Q: What surface does the binder cover?

A: A strand and its neighbouring helices and loops on a Desulfobacterales protein containing a putative pyridoxamine 5'-phosphate oxidase domain. The surface mixes hydrophobic patches with charged side chains.

Q: The target sequence is: MAVIPDIALDILAEPKSVKMVGTVNNEGVPNVVIISTISVLTPEKIAFADICLGKTKANLKQNGKLTITVIGSEKKAYQIKCKFIHFDKKTPIFGLWHEPIYQKTMMRLKAVAIANVIEVTEAGLDL

The starting 64-residue minibinder is: MTLSEILEKYGIKAVEELVRLVIEEHHGDEVRVLSISKSDDFVVIRVAYKDGGRWRKSLLLVPS

Backbone model:
């Protein structure tokens, strides 16, 4: 089990960083979406909001595979390969997110997606 | 009440207590908020917590 290094945490924390989640269904069809709520509960565990995940949710339920790509300033990027664990409504971060998400989107937070970090790879642009 | 309003009205200690509740359910005994910053879309909270005698880092992004 790998850990998210401090430099990847710094990139995730950049206000303008782009955070994408790639998933795949059991037939091998990929899906990639932007998910801005990606948070790091521990260096081995991430969380993100389920408001309206769609295909991402369906794919996670089939096989639990996901990769996060974060792109920050100065051509820095990381890939964070994870295994989805479950959706959770009882984790304290649900309470932290519930009201501000509703105020911002007028949609209810459905759950918090929890995943364990498997592998972290530097993916910066070195052209 | 938002985290920004709590910070302004009650100060950093109140925010640290809220973050402690989130982190203590998952990890450890001692929590230190390293920074709080706000963008248009998020409050970004950088956290250190103590686990098994070691300091570890976490990151909470809260929509605002």
């Amino acid at each position: 089990m790998a850990v998210i290094p401090d430099i990847a945490l710094d990139i995730l924390a950049e206000p303008k960083s782009v955070k994408m989640v790639g998933t795949v269904n059991n037939e091998g069809v990929p899906n990639v979406v932007i998910i801005s709520t990606i948070s790091v509960l521990t260096p081995e565990k991430i969380a993100f909001a389920d408001i309206c995940l769609g295909k991402t949710k369906a794919n996670l339920k089939q096989n639990g595979k996901l990769t996060i790509t974060v792109i920050g300033s100065e051509k820095k990027a990381y890939q964070i390969k994870c295994k989805f664990i479950h959706f959770d409504k009882k984790t304290p971060i649900f309470g932290l997110w519930h009201e501000p998400i509703y105020q911002k989107t007028m949609m209810r937070l459905k759950a918090v997606a929890i995943a364990n970090v498997i592998e972290v790879t530097e993916a910066g642009l070195d052209l | 009440m938002t985290l920004s309003e709590i910070l302004e009205k009650y100060g950093i200690k109140a925010v640290e207590e809220l973050v402690r509740l989130v982190i203590e359910e998952h990890h450890g005994d001692e929590v230190r908020v390293l920074s709080i910053s706000k963008s248009d879309d998020f409050v970004v909270i950088r956290v250190a917590y103590k686990d098994g005698g070691r300091w570890r880092k976490s990151l909470l992004l809260v929509p605002s």

How are its mutations judged?

A: Each round is compared with the baseline, the best design so far. All structures and binding outcomes are computational estimates, and none has been measured.

Q: What does L59I do, in the binder's third strand?

A: It underperforms in silico. Leu59 rests against target Leu12 and Ala13 and shares a backbone hydrogen bond with target Val40. Isoleucine keeps these and adds contact with target Leu9, but binder Lys57 and Ser58 lose packing. Branching near the backbone may fit poorly here.

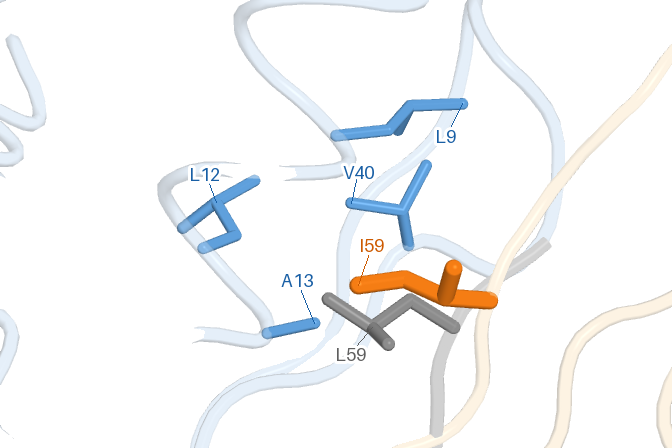
L59I beside target Leu9, Leu12, Ala13 and Val40, with the old side chain gray, the new orange and the target blue. Only one of the repeated predictions is pictured each time, with dashes for its possible hydrogen bonds; the text goes by what most predictions agree on, which may be fewer bonds.

Q: What about R46K with R56V, in the second and third strands?

A: The pair is predicted to bind worse. Lysine preserves the salt bridge to target Asp10, while valine still meets target Pro43 but cannot pair with Glu44. That lost charge pair is a plausible cause, though neither mutation is tested alone.

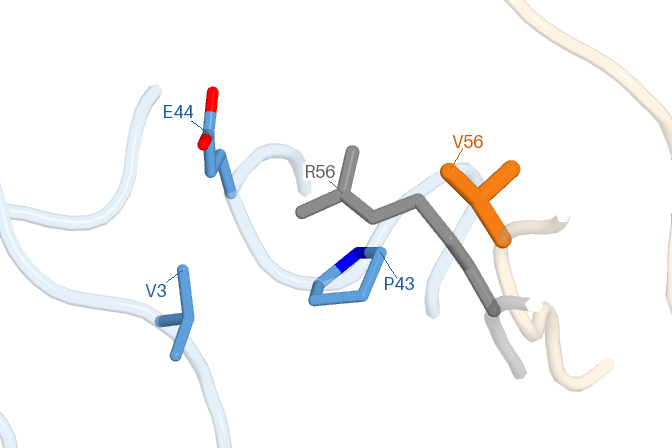
R56V with target Val3, Pro43 and Glu44.

Q: And S58A with L61F, both in the third strand?

A: The predicted effect is neutral, so the baseline stays. Alanine largely gives up contact with target Leu41. Phenylalanine reaches target Leu12, Ala13, Lys19 and Thr37 while keeping the backbone hydrogen bonds to target Ser39 and Trp97. A gain and a loss might cancel.

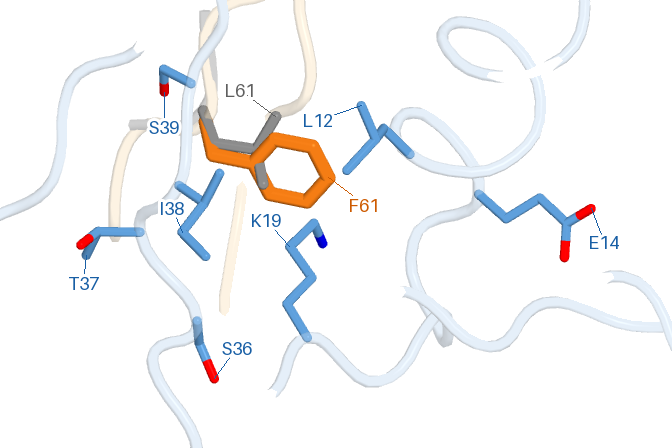
L61F among target Leu12, Lys19, Thr37 and Ser39.

Q: How does K57N fare, on the same strand?

A: The modelled interface deteriorates. Lys57 lies against target Asp6 and forms a salt bridge with it, whereas the shorter, neutral asparagine offers only a hydrogen bond. The positive charge probably matters.

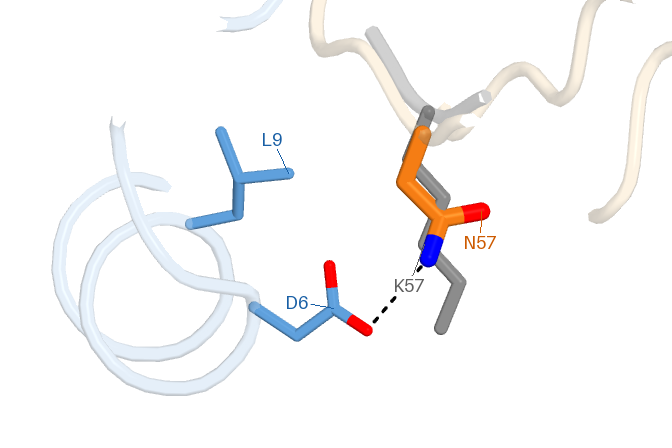
K57N near target Asp6 and Leu9.

Q: What happens with L60F, further along?

A: It performs about the same in silico and is not kept. Leucine only grazes target Leu41, Ile93 and Leu96, and the larger ring settles against them. Binder Met1, Phe42 and Pro63 lose contacts, however, which may offset that gain.

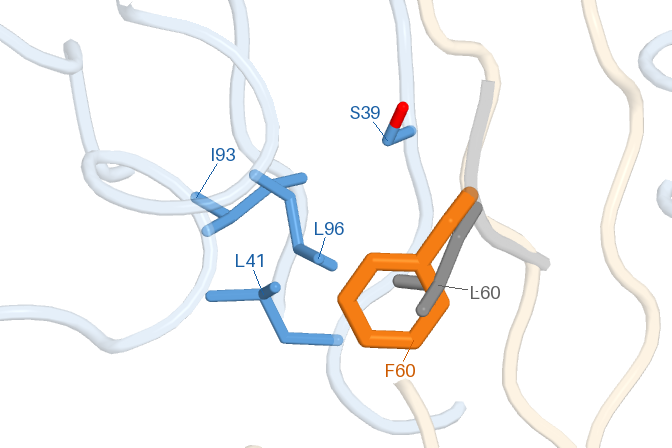
L60F with target Ser39, Leu41, Ile93 and Leu96.

Q: Suppose the loop mutation D41Y is combined with L59F?

A: That design is less likely to bind, by the model. Tyrosine forfeits the salt bridge and backbone hydrogen bond to target Lys104. Phenylalanine touches more of the target than Leu59 does, but the salt bridge from binder Arg46 to target Asp10 disappears. Either mutation could be responsible.

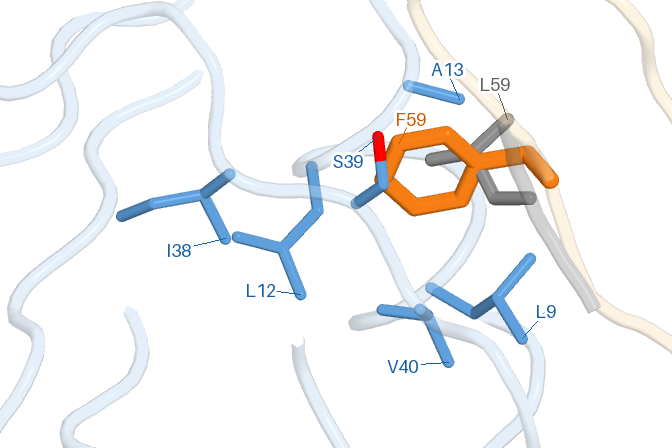
L59F among target Leu9, Leu12, Ala13, Ser39 and Val40.

Q: What does E25W do in the second helix?

A: Predicted binding is essentially unchanged, and the baseline stands. Glutamate has no lasting target contact, while tryptophan leans on target Pro92. Meanwhile binder Arg56 lets go of target Pro43 and Glu44, perhaps cancelling any benefit.

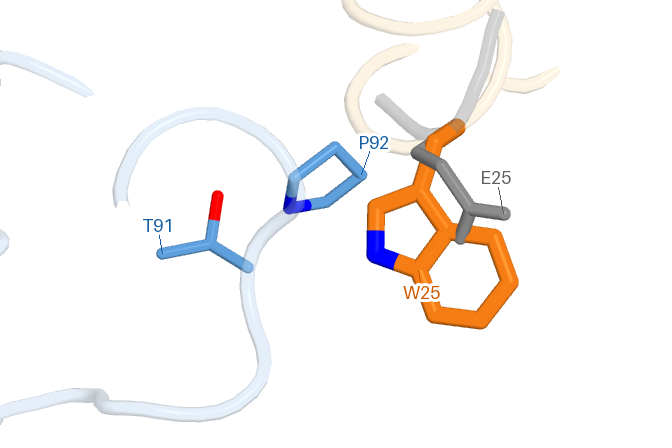
E25W beside target Thr91 and Pro92.

Q: And L18V, in the same helix?

A: It outperforms the start in silico and becomes the baseline. Leucine makes no steady contact with the target, and the smaller valine merely brushes target Leu96, so the contacts do not explain the gain.

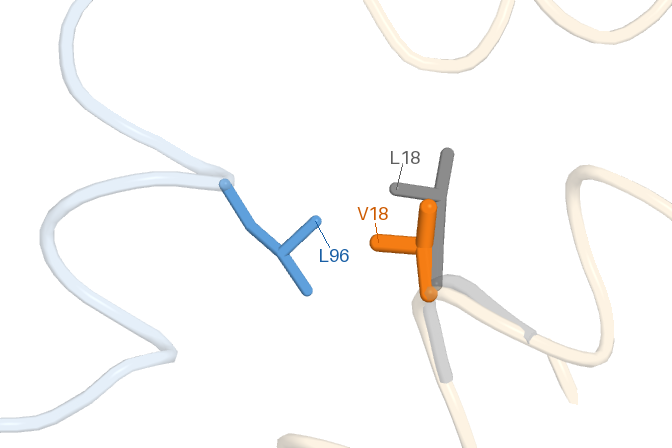
L18V near target Leu96.

Q: What comes of Y49V, in the second strand?

A: The modelled interface is about as good as before, and the mutation is dropped. Tyrosine sits against target Thr42, and valine loses that contact at little apparent cost. Binder Ser58 trades its packing against target Leu41 for a hydrogen bond to that residue's backbone.

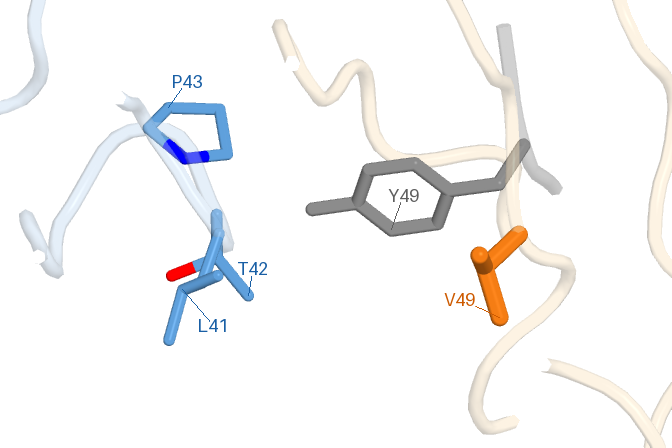
Y49V with target Leu41, Thr42 and Pro43.

Q: What about Y49F instead?

A: The predicted effect is positive, and Phe49 joins Val18 in the baseline. Both rings contact target Thr42. The site may prefer a ring without the polar hydroxyl, although the contacts show no difference.

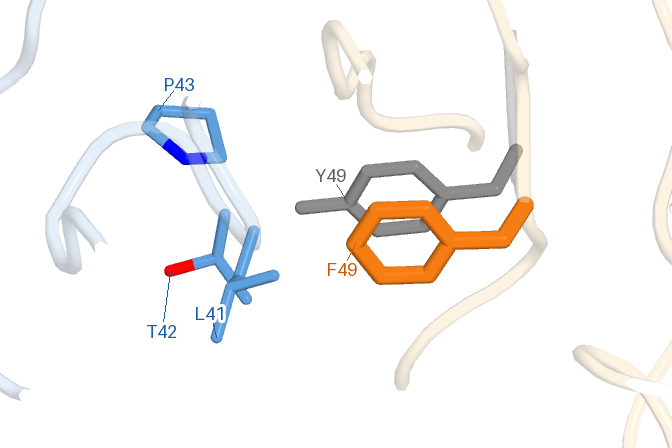
Y49F with target Leu41, Thr42 and Pro43.

Q: Back on the third strand, how does a round with L59V go?

A: It underperforms the baseline in silico. Valine keeps the backbone bond to target Val40 and the contact with Ala13, but touches target Leu9 in place of Leu12. Like isoleucine, it branches earlier than leucine, suggesting that shape matters here as well as hydrophobicity.

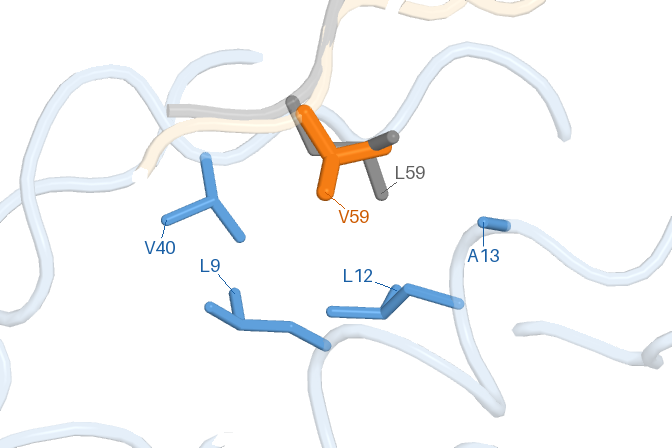
L59V beside target Leu9, Leu12, Ala13 and Val40.

Q: What does L61P do?

A: It is predicted to bind far worse. Proline nestles against target Ile38 and Ser39 and keeps the backbone hydrogen bond to Trp97, but the one to target Ser39 vanishes. Proline lacks an amide hydrogen and restricts the backbone, which probably disrupts this strand's fit.

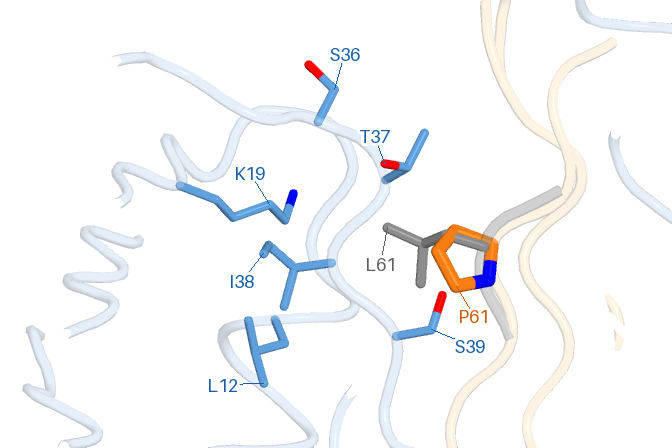
L61P near target Thr37, Ile38 and Ser39.

Q: And S4A in the first helix, together with S58V?

A: The model finds little difference, so neither is carried forward. Binder position 4 has no persistent target contact as serine or alanine, and Val58 meets target Leu41 just as serine does.

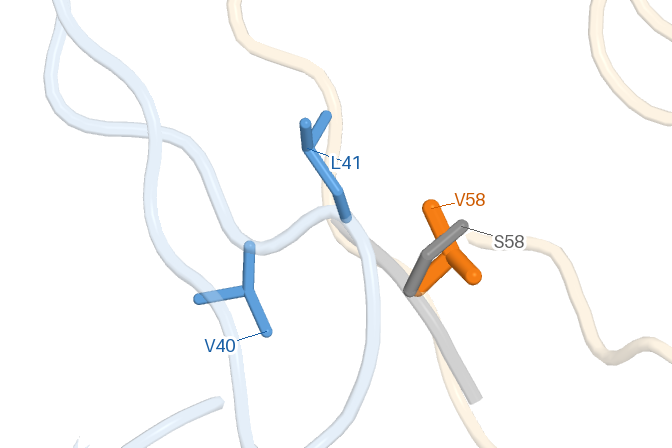
S58V beside target Val40 and Leu41.

Q: What about V18L with I23L, in the second helix?

A: The modelled interface improves, making this the baseline. Position 18 returns to leucine, with no steady target contact on either side of this change. Leu23 reaches target Pro92, which isoleucine does not, while binder Val22 loses touch with target Leu96. The new hydrophobic contact may help, but this round does not isolate it.

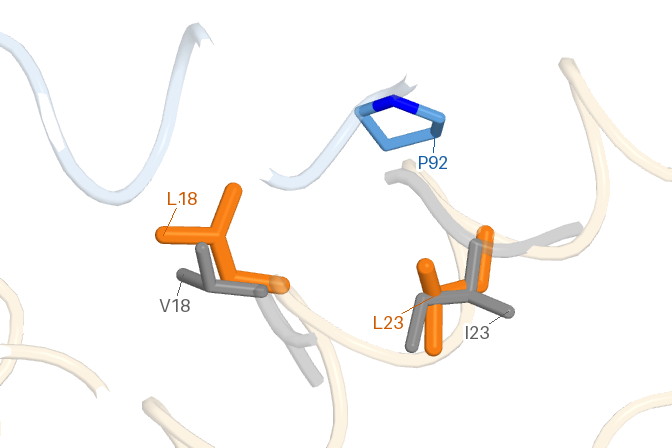
I23L and V18L with target Pro92.

Q: How does V22A, in that helix, fare with L61M?

A: The predicted effect is strongly negative. Alanine still touches target Pro92, but binder Leu23 no longer does. Methionine gains contact with target Leu12 and Ala13 while losing the backbone hydrogen bond to Trp97. Both the helix and the strand may be less well seated.

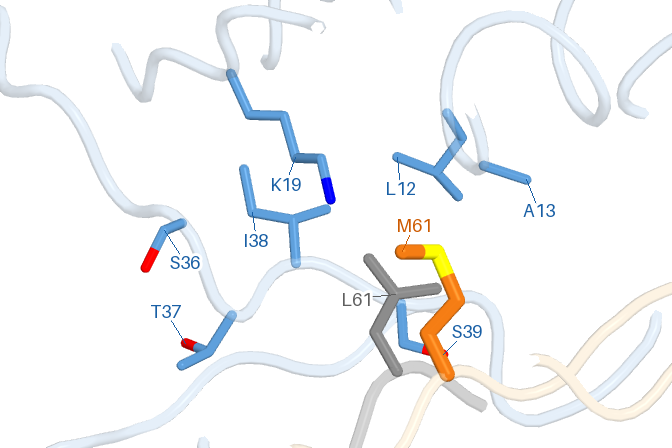
L61M among target Leu12, Ala13 and Ser39.

Q: What does L59F do by itself?

A: Binding becomes less likely, by the model. The ring retains leucine's contacts and adds packing against target Leu9, Ser39 and Val40. Yet binder Val44 loses contact with target Ala13, and binder Lys57 its packing against target Asp6 and Leu9, so the extra bulk seems to displace neighbours.

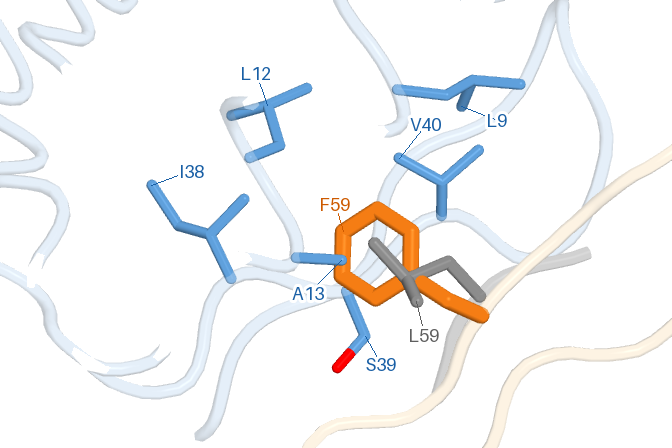
L59F with target Leu9, Leu12, Ala13, Ser39 and Val40.

Q: And L61M alone?

A: It underperforms in silico, though less severely than with V22A. The backbone hydrogen bonds survive and methionine touches target Ile38, while binder Lys57 loses contact with target Leu9. These small shifts do not clearly explain the decline.

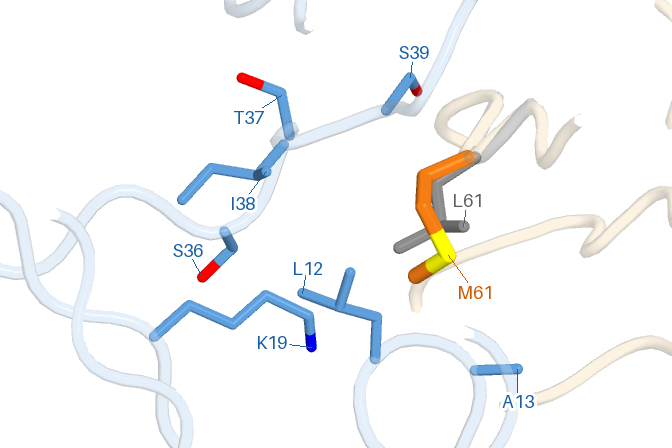
L61M near target Thr37, Ile38 and Ser39.

Q: What about S58V on its own?

A: It is predicted to bind worse. Serine and valine both lie against target Leu41, so the contacts offer no reason. The earlier neutral result includes S4A and uses a different baseline, suggesting that context matters.

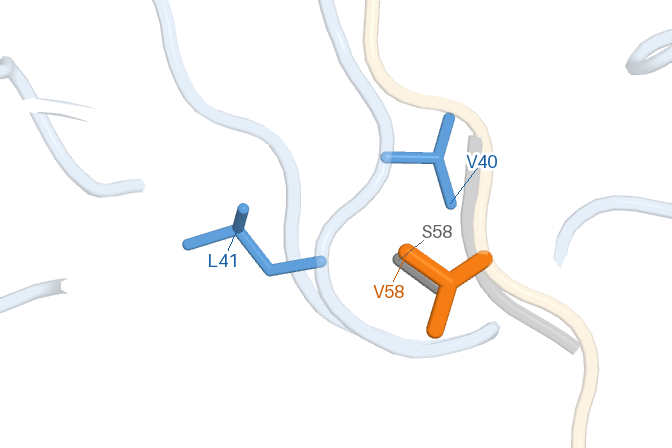
S58V with target Val40 and Leu41.

Q: Which design is best overall?

A: The one from the V18L and I23L round, which is predicted to bind far better than the start and has a confidently modelled interface. Because position 18 reverts, it differs from the start only by I23L and Y49F.

Its sequence is: MTLSEILEKYGIKAVEELVRLVLEEHHGDEVRVLSISKSDDFVVIRVAFKDGGRWRKSLLLVPS

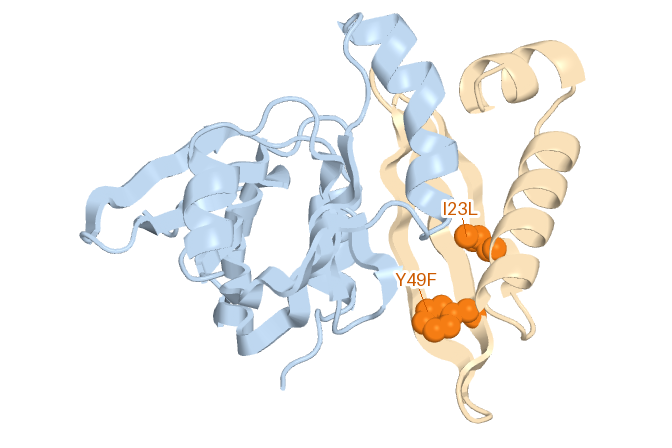
The final complex, with the target pale blue, the binder pale orange, and binder Leu23 and Phe49 as orange spheres.

Q: So what does this target want from a binder?

A: The predictions favor a third strand held by backbone hydrogen bonds, from binder Leu59 to target Val40 and from binder Leu61 to target Ser39 and Trp97. Leucine beats isoleucine, valine and phenylalanine at 59. Just beyond, binder Val62 and Pro63 supply hydrophobic cover for the target helix around Trp97.

They also favor complementary charges around that strand, with binder Asp41, Arg46, Arg56 and Lys57 facing target Lys104, Asp10, Glu44 and Asp6, respectively, although only Lys57 is tested alone. The best model places binder Val22 and Leu23 against target Pro92, and a nonpolar ring at binder position 49 against target Thr42.

The changes to avoid, by the model, are proline or methionine at binder position 61, valine at 58 in the best design, and mutations that remove those charges. Larger side chains often touch more of this target without improving predicted binding.